The target is a toxin from Streptomyces.

Target sequence: MPVDLTGTCLTLDDGHPAVRFTRTYDHPADRVWQFVTDPDELEQWFPFRAEMELRPGGTIRFSGPDVPEFTGRVLAIDPPRHLSFEWGGDELHFDLEAVAERRTRFTLTNVLGEANTAARNGAGWEVCLGALDAKARGERFEGSHTGPSASWKEYYAGYLDAGAPSGAPVPGLD

Starting nanobody (VHH), numbered sequentially along the chain: EVQLVESGGGVVQPGGSLRLSCVASRITRPLPVMAWYRQTPGNQRDWLATIIKEGGTAYADSVKGRFTVSRDNAKNTVYLQMNSLRPEDTALYYCRDLAGFYWGQGTLVTVSS

Predicted structure:
Amino acid sequence: MPVDLTGTCLTLDDGHPAVRFTRTYDHPADRVWQFVTDPDELEQWFPFRAEMELRPGGTIRFSGPDVPEFTGRVLAIDPPRHLSFEWGGDELHFDLEAVAERRTRFTLTNVLGEANTAARNGAGWEVCLGALDAKARGERFEGSHTGPSASWKEYYAGYLDAGAPSGAPVPGLD
Amino acid sequence: EVQLVESGGGVVQPGGSLRLSCVASRITRPLPVMAWYRQTPGNQRDWLATIIKEGGTAYADSVKGRFTVSRDNAKNTVYLQMNSLRPEDTALYYCRDLAGFYWGQGTLVTVSS
Repeated sequence: MPVDLTGTCLTLDDGHPAVRFTRTYDHPADRVWQFVTDPDELEQWFPFRAEMELRPGGTIRFSGPDVPEFTGRVLAIDPPRHLSFEWGGDELHFDLEAVAERRTRFTLTNVLGEANTAARNGAGWEVCLGALDAKARGERFEGSHTGPSASWKEYYAGYLDAGAPSGAPVPGLD
Repeated sequence: EVQLVESGGGVVQPGGSLRLSCVASRITRPLPVMAWYRQTPGNQRDWLATIIKEGGTAYADSVKGRFTVSRDNAKNTVYLQMNSLRPEDTALYYCRDLAGFYWGQGTLVTVSS
């Protein structure tokens, strides 16, 4: 059962394994920045609500209705172009590039603490980014909320078939 | 390949105890946020307990005081100790990696009088 993967497994220049996703949204960079930094916007697609002190070294307080509060830390920030932060034993990097006045490229990079989590985390981000895609389309095209095109389990099988993790190339980013 | 594998389910009398395990295989670092859920036929999955890597926990009111979630980060294992079991605890029990949106296959617990 083939699925279309959008993530790429890679090894960064410092040797750390990562999974990376790129999306292009028909919104200005400042609006996409809100999608990825505002706690109410994040809650609609990200695994948790995240209340961030948006400054270098700032505290991020993650929460959900069934989750005790836990924390991360802002590693780097350059609004509206870059945010990186601690994500458990991993890092998340959000990068935004205005490619036109109302068109923004968003890149999510999950720097992995362990390479063999690539397929699992890749599948998880496919589902999350499917929700973000639907949110961005719904705002732009009212009523269009298709969500992710496959289940986590289907994405996970796809990543395994593609040879993730350990930086093995995977189909995606078309 | 990373997998979540639940075990420890079985048949138990009311008032009995079971300890469920959830092993995250083929990784060496603890997963940041893990949770237990259960599901009965025809119903939505119910959240039971969450544990973070640092040891903080949260519980649903329905199981508070009877169930205890714990973890052994060196073994990448999360446990659910279930005491004072009741027939209504009969369900398929799942662990979940909340950051990765991953569900295990589940382990069946049957509490029968």

All structures and binding outcomes described here are computed by a model, not measured.

## Design 1: position 58

With histidine in place of Ala58 in CDR2, the nanobody is predicted to bind worse. Neither version is placed reliably on the target, so contacts cannot explain the difference. The starting sequence remains the template, the best design so far and the base for the next swap.

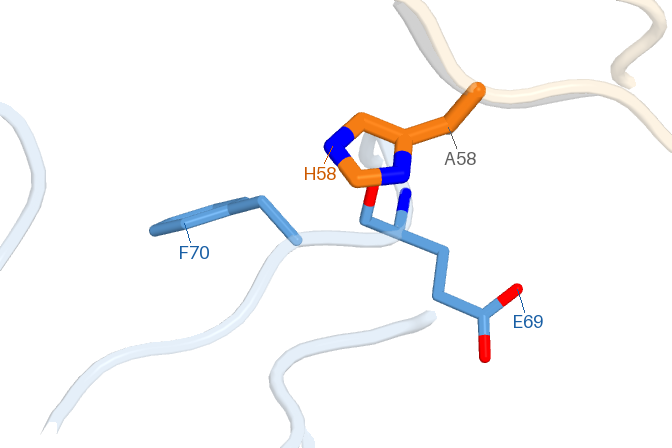
Histidine (orange) in place of Ala58 (gray), with target Glu69 and Phe70 (blue) and the old binder overlaid on the new pose. Dashes in these pictures mark polar contacts in a single prediction; the description keeps to bonds found in a majority of the models.

## Design 2: positions 27 and 102

Phenylalanine in place of Ile27 in CDR1, together with lysine in place of Tyr102 in CDR3, is predicted to be deleterious. Again there is no dependable pose to interpret, and neither swap is kept.

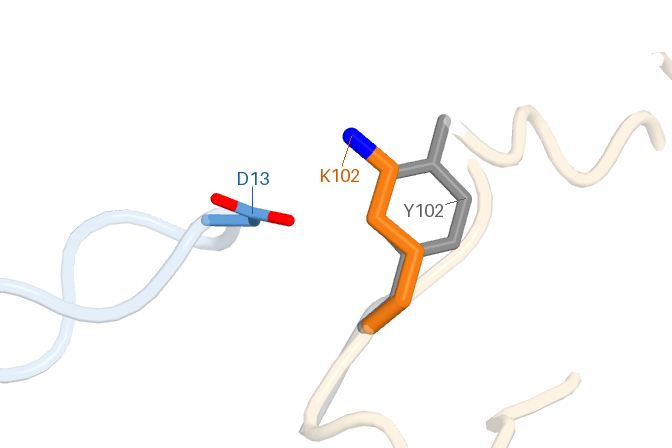
Lysine in place of Tyr102, with target Asp13 and the old binder overlaid on the new pose.

## Design 3: positions 29 and 32

This design has serine in place of Arg29 and isoleucine in place of Pro32, both in CDR1, and is predicted to bind better. A defined pose emerges: the Ser29 backbone hydrogen-bonds to target Glu114, and Ile32 rests against target Phe70 and Gly88. Isoleucine suits that nonpolar surface, and removing proline may let the loop adjust, although neither swap can be credited alone. The design becomes the template.

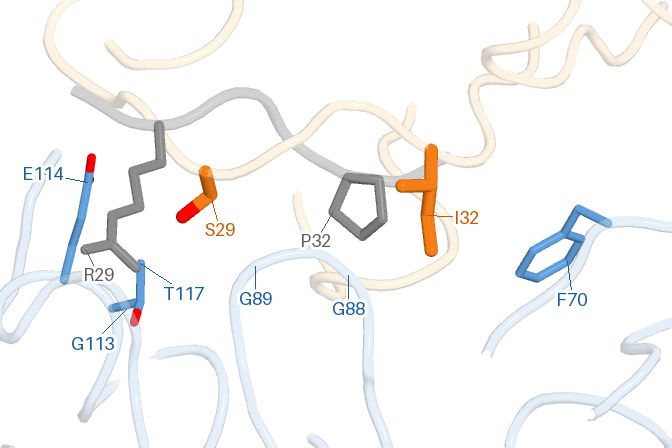
Serine in place of Arg29 and isoleucine in place of Pro32, with target Phe70, Gly88, Glu114 and Thr117.

## Design 4: positions 32 and 50

Asparagine in place of Ile32 and tyrosine in place of Thr50 in CDR2 make binding far less likely, by the model. The pose becomes uncertain. In the template, Thr50 hydrogen-bonds to the backbone of target Asp66 and lies against target Pro68. Tyrosine may be too bulky there, while polar asparagine may be a poor partner for target Phe70. The template stands.

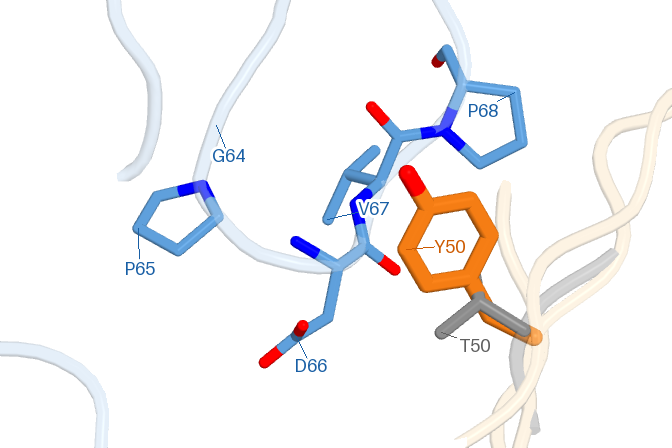
Tyrosine in place of Thr50, overlaid on the earlier pose beside target Gly64 to Pro68.

## Design 5: positions 58 and 101

With arginine in place of Ala58 and methionine in place of Phe101 in CDR3, the design is predicted to bind far better. Ala58 meets only target Pro68, whereas Arg58 also lies along target Asp66 and hydrogen-bonds to the backbone of target Val67. A long, positively charged donor plausibly suits this acidic loop. Met101 gives up the phenylalanine's contacts with target Pro47, Gly124, Trp125 and Cys128 for target Val127 and His145.

Elsewhere, binder Val2 gains a backbone-to-backbone hydrogen bond with target Ser166, binder Arg26 bonds to the backbone of target Gly167, and binder Ala99 meets target Phe48. The share due to each swap is unresolved, and both enter the template.

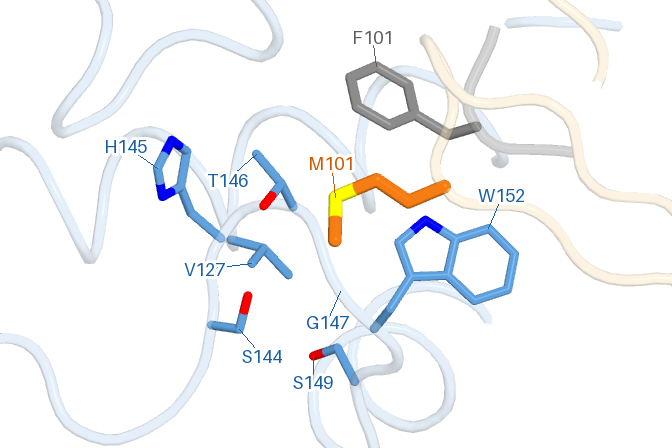
Methionine in place of Phe101, with target Val127, His145, Thr146 and Trp152.

## Design 6: position 58

Phenylalanine in place of Arg58 is predicted to be strongly deleterious. The model no longer settles on a pose. The ring has no charge and cannot reproduce arginine's hydrogen bond to the target Val67 backbone, which suggests that bulk alone is insufficient here. The template keeps Arg58.

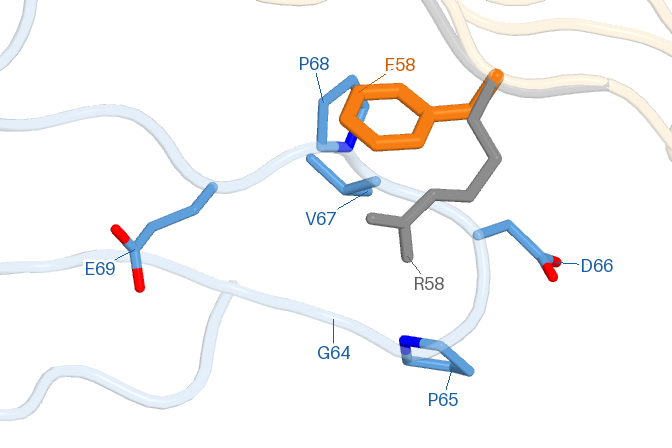
Phenylalanine in place of Arg58, overlaid on the earlier pose beside target Gly64 to Glu69.

## Design 7: positions 58 and 97

A design with tyrosine in place of Arg58 and glycine in place of Asp97 in CDR3 is predicted to bind far worse. It has no reliable pose. The swaps remove both the arginine that grips the target's acidic loop and the aspartate that forms a salt bridge with target Arg120. Either loss could be responsible, and neither swap is retained.

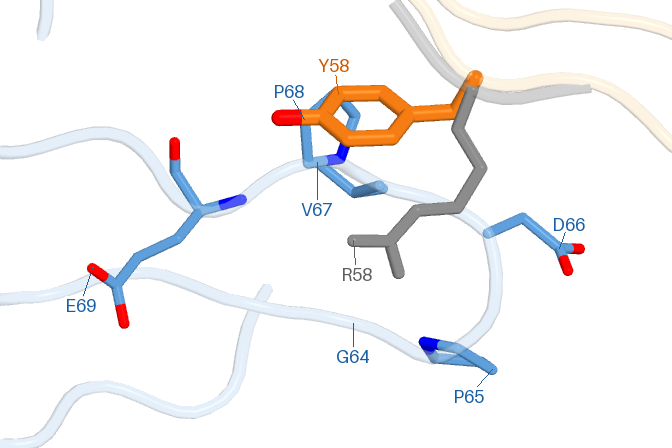
Tyrosine in place of Arg58, overlaid on the earlier pose beside target Gly64 to Glu69.

## Design 8: positions 27 and 31

Threonine in place of Ile27 and phenylalanine in place of Leu31, both in CDR1, leave the nanobody much less likely to bind, by the model. Thr27 hydrogen-bonds to target Glu114, which isoleucine only grazes, but Phe31 loses leucine's faint contact with target Arg120. Binder Glu1 reaches target Tyr156, while the hydrogen bonds to target Ser166 and Gly167 disappear. These losses may outweigh the gains. The template is unchanged.

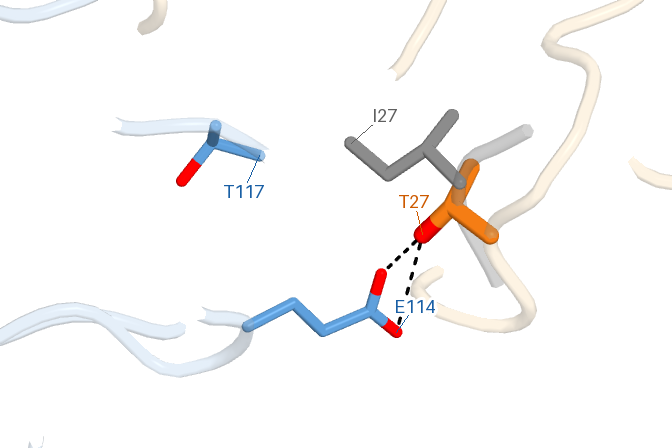
Threonine in place of Ile27, with target Glu114 and Thr117.

## Design 9: positions 26 and 96

Combining threonine in place of Arg26 in CDR1 with proline in place of Arg96 in CDR3 is predicted to be highly deleterious. Thr26 still touches target Gly167 but loses the hydrogen bond to it, bonding through its own backbone to target Asn116. Pro96 sits against target Pro148, whereas arginine skims target Thr146 and Gly147. Binder Val2 also parts from target Asn116, and binder Ala99 from target Trp87, the latter perhaps because proline distorts CDR3. Both swaps are dropped.

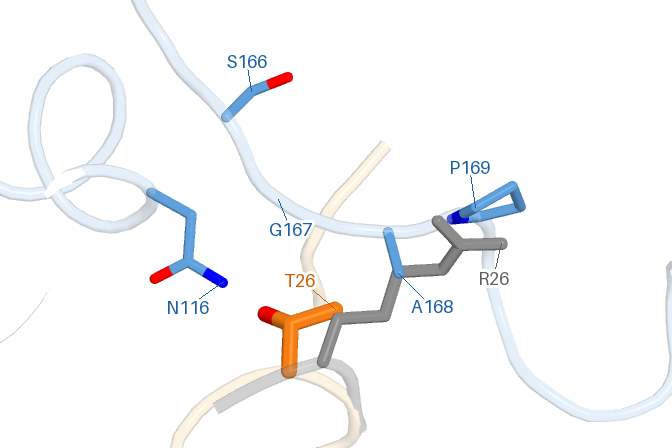
Threonine in place of Arg26, with target Asn116 and Ser166 to Pro169.

## Design 10: position 33

With isoleucine in place of Val33 in CDR1, the nanobody is predicted to bind much worse. Valine nestles among target Phe48, Val67 and Phe70, and the variant cannot be placed with confidence. Since isoleucine is also hydrophobic and only one carbon larger, the pocket probably has little spare room. Val33 stays.

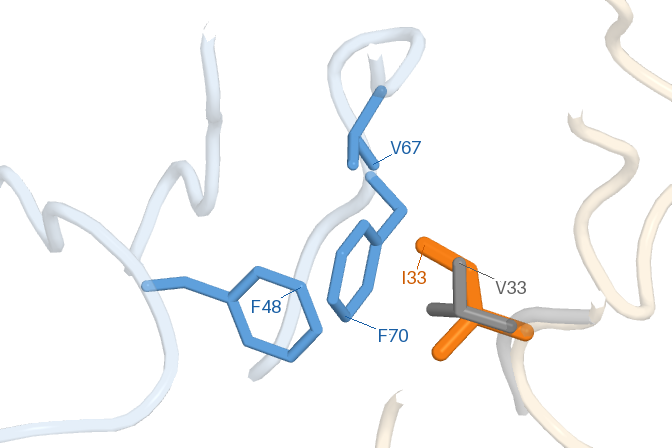
Isoleucine in place of Val33, overlaid on the earlier pose with target Phe48, Val67 and Phe70.

## Design 11: positions 32 and 57

Tyrosine in place of Ile32, paired with arginine in place of Thr57 in CDR2, makes the design far less likely to bind, by the model. Tyr32 keeps the contact with target Gly88 but loses target Phe70, and Arg57, like threonine, only brushes target Pro68. Binder Arg26 loses its hydrogen bond to target Gly167, and binder Val33 and Arg58 separate from target Phe48 and Asp66, respectively. The larger ring may displace its neighbors, though its effect is not isolated. The template is retained.

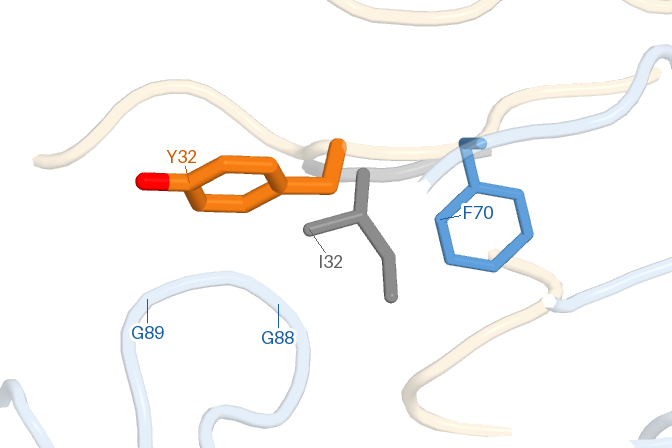
Tyrosine in place of Ile32, with target Phe70, Gly88 and Gly89.

## Design 12: position 100

Tyrosine in place of Gly100 in CDR3 is predicted to be strongly beneficial. Glycine offers only a backbone hydrogen bond to target Trp152. Tyrosine preserves it, fits against target Trp87, Arg120, Asn121 and Trp125, and hydrogen-bonds to Trp87 and Asn121. It appears to fill a vacant, partly aromatic pocket, outweighing a lost contact between binder Val2 and target Asn116. This design becomes the template.

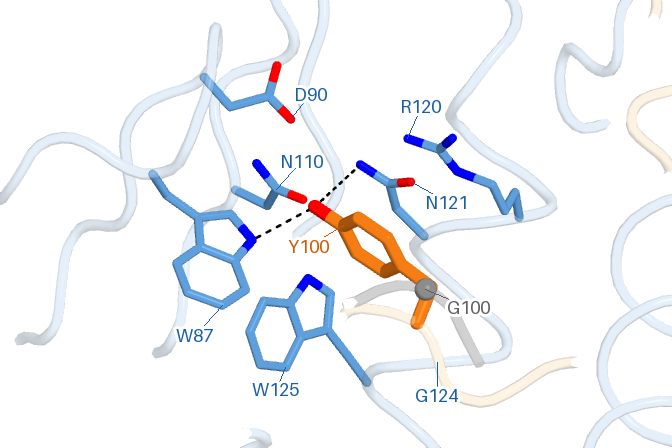
Tyrosine in place of Gly100, with target Trp87, Arg120, Asn121 and Trp125.

## Design 13: positions 99 and 100

With leucine in place of Ala99 and tryptophan in place of Tyr100, the design is predicted to bind worse. Leu99 adds target Pro47 to alanine's contacts with Phe48 and Trp87. Trp100 packs broadly and still bonds to target Asn121, but loses the hydrogen bonds to target Trp87 and Trp152. Binder Thr50 no longer touches target Val67, Arg58 loses its bond to that residue, and binder Leu98 leaves target Phe48. The bulkier pair may shift the whole interface, and is not carried forward.

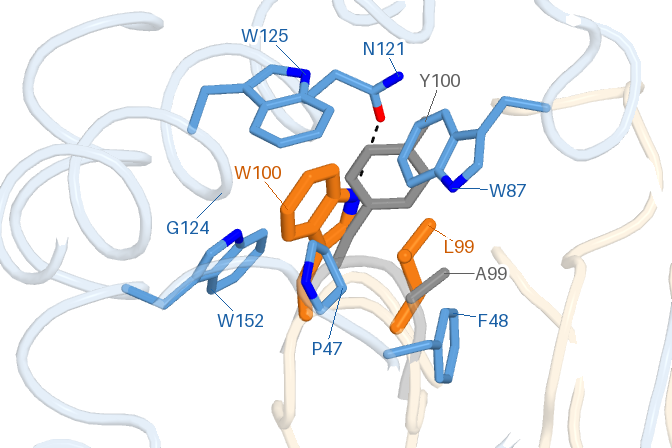
Leucine in place of Ala99 and tryptophan in place of Tyr100, with target Pro47, Phe48, Trp87, Asn121 and Trp125.

## Design 14: positions 32 and 58

Glutamine in place of Ile32 and aspartate in place of Arg58 are together predicted to be severely deleterious. No trustworthy pose remains. In the current template, Ile32 covers target Phe70, Trp87 and Gly88, and Arg58 hydrogen-bonds to the target backbone at Gly64, Pro65 and Val67. Aspartate cannot donate those bonds and may be repelled by target Asp66, while glutamine brings a polar group to a nonpolar patch. Neither swap is adopted.

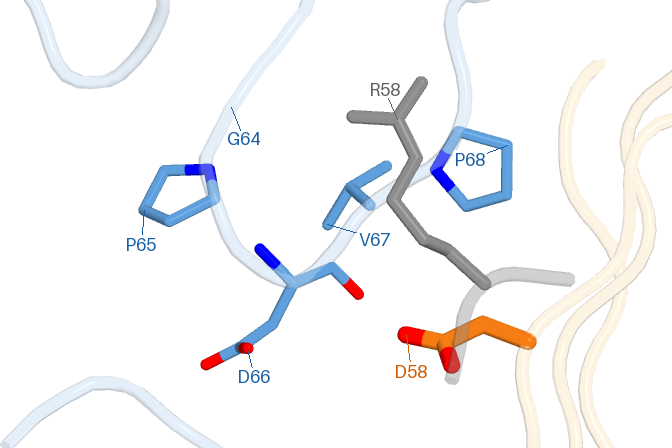
Aspartate in place of Arg58, overlaid on the earlier pose beside target Gly64 to Pro68.

## Design 15: positions 28 and 100

Lysine in place of Thr28 in CDR1, with phenylalanine in place of Tyr100, is predicted to be roughly neutral. Lys28 keeps the backbone hydrogen bond to target Glu114 but loses the side-chain one. Phe100 lies against target Asn121, Gly124 and Trp125 without tyrosine's hydrogen bonds. Binder Ile27 gains contact with target Asn116, while binder Thr50, Leu98 and Met101 lose target Val67, Phe48 and Val127, respectively. The ring at position 100 may therefore matter more than its hydroxyl, although the swaps could offset each other. The template stays as it is.

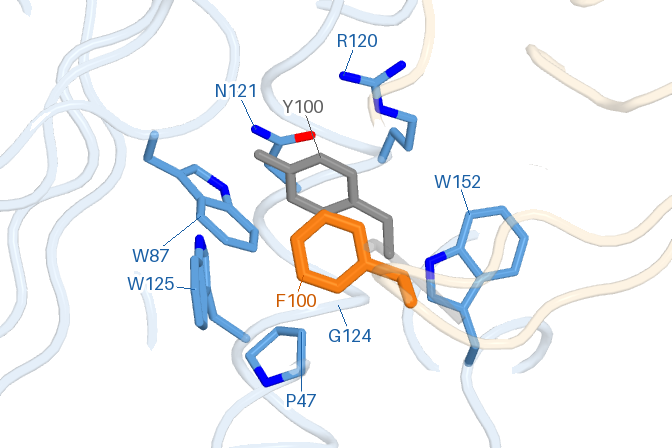
Phenylalanine in place of Tyr100, with target Trp87, Asn121, Gly124 and Trp125.

## What the predictions favor

Design 12 is the best overall, with a confidently modelled interface, and is predicted to bind far better than the starting nanobody. It carries the new residues Ser29, Ile32, Arg58, Tyr100 and Met101.

Final sequence: EVQLVESGGGVVQPGGSLRLSCVASRITSPLIVMAWYRQTPGNQRDWLATIIKEGGTRYADSVKGRFTVSRDNAKNTVYLQMNSLRPEDTALYYCRDLAYMYWGQGTLVTVSS

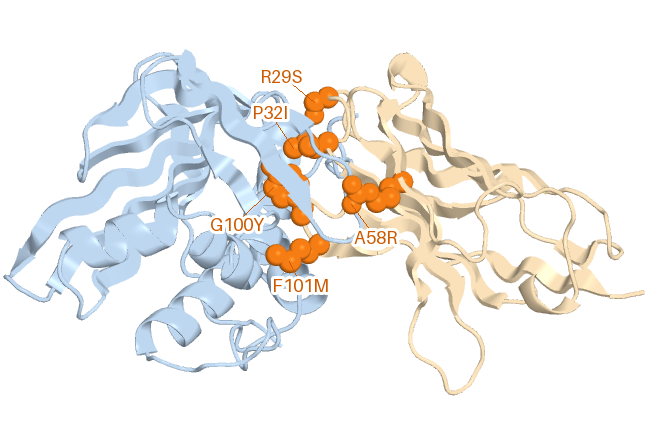
The final complex, with the target in pale blue, the binder in pale orange and the side chains that differ from the start as orange spheres.

The predictions most clearly favor three binder residues, each supported by a single swap. Position 100 calls for an aromatic ring against target Asn121 and Trp125, with tyrosine favored over glycine and phenylalanine apparently tolerated. Position 58 calls for arginine, which donates hydrogen bonds to the backbone of the target loop around Asp66. Position 33 calls for a compact valine among target Phe48, Val67 and Phe70.

Paired swaps give less direct support to aliphatic Ile32 on target Phe70, small polar Thr50 beside target Asp66, acidic Asp97 opposite target Arg120, and flexible Met101 against target Val127 and Cys128. Hydrogen bonds from binder Thr28 and Ser29 to target Glu114, and contacts from binder Val2 and Arg26 to target Ser166 and Gly167, extend the modelled interface.

The predictions disfavor enlarging Val33 or exchanging Arg58 for an aromatic or acidic residue. With less certainty, they also argue against polar or bulky residues at position 32, proline at 96, and enlarging positions 99 and 100 together. A new local contact appears to be of little value when it unsettles contacts elsewhere.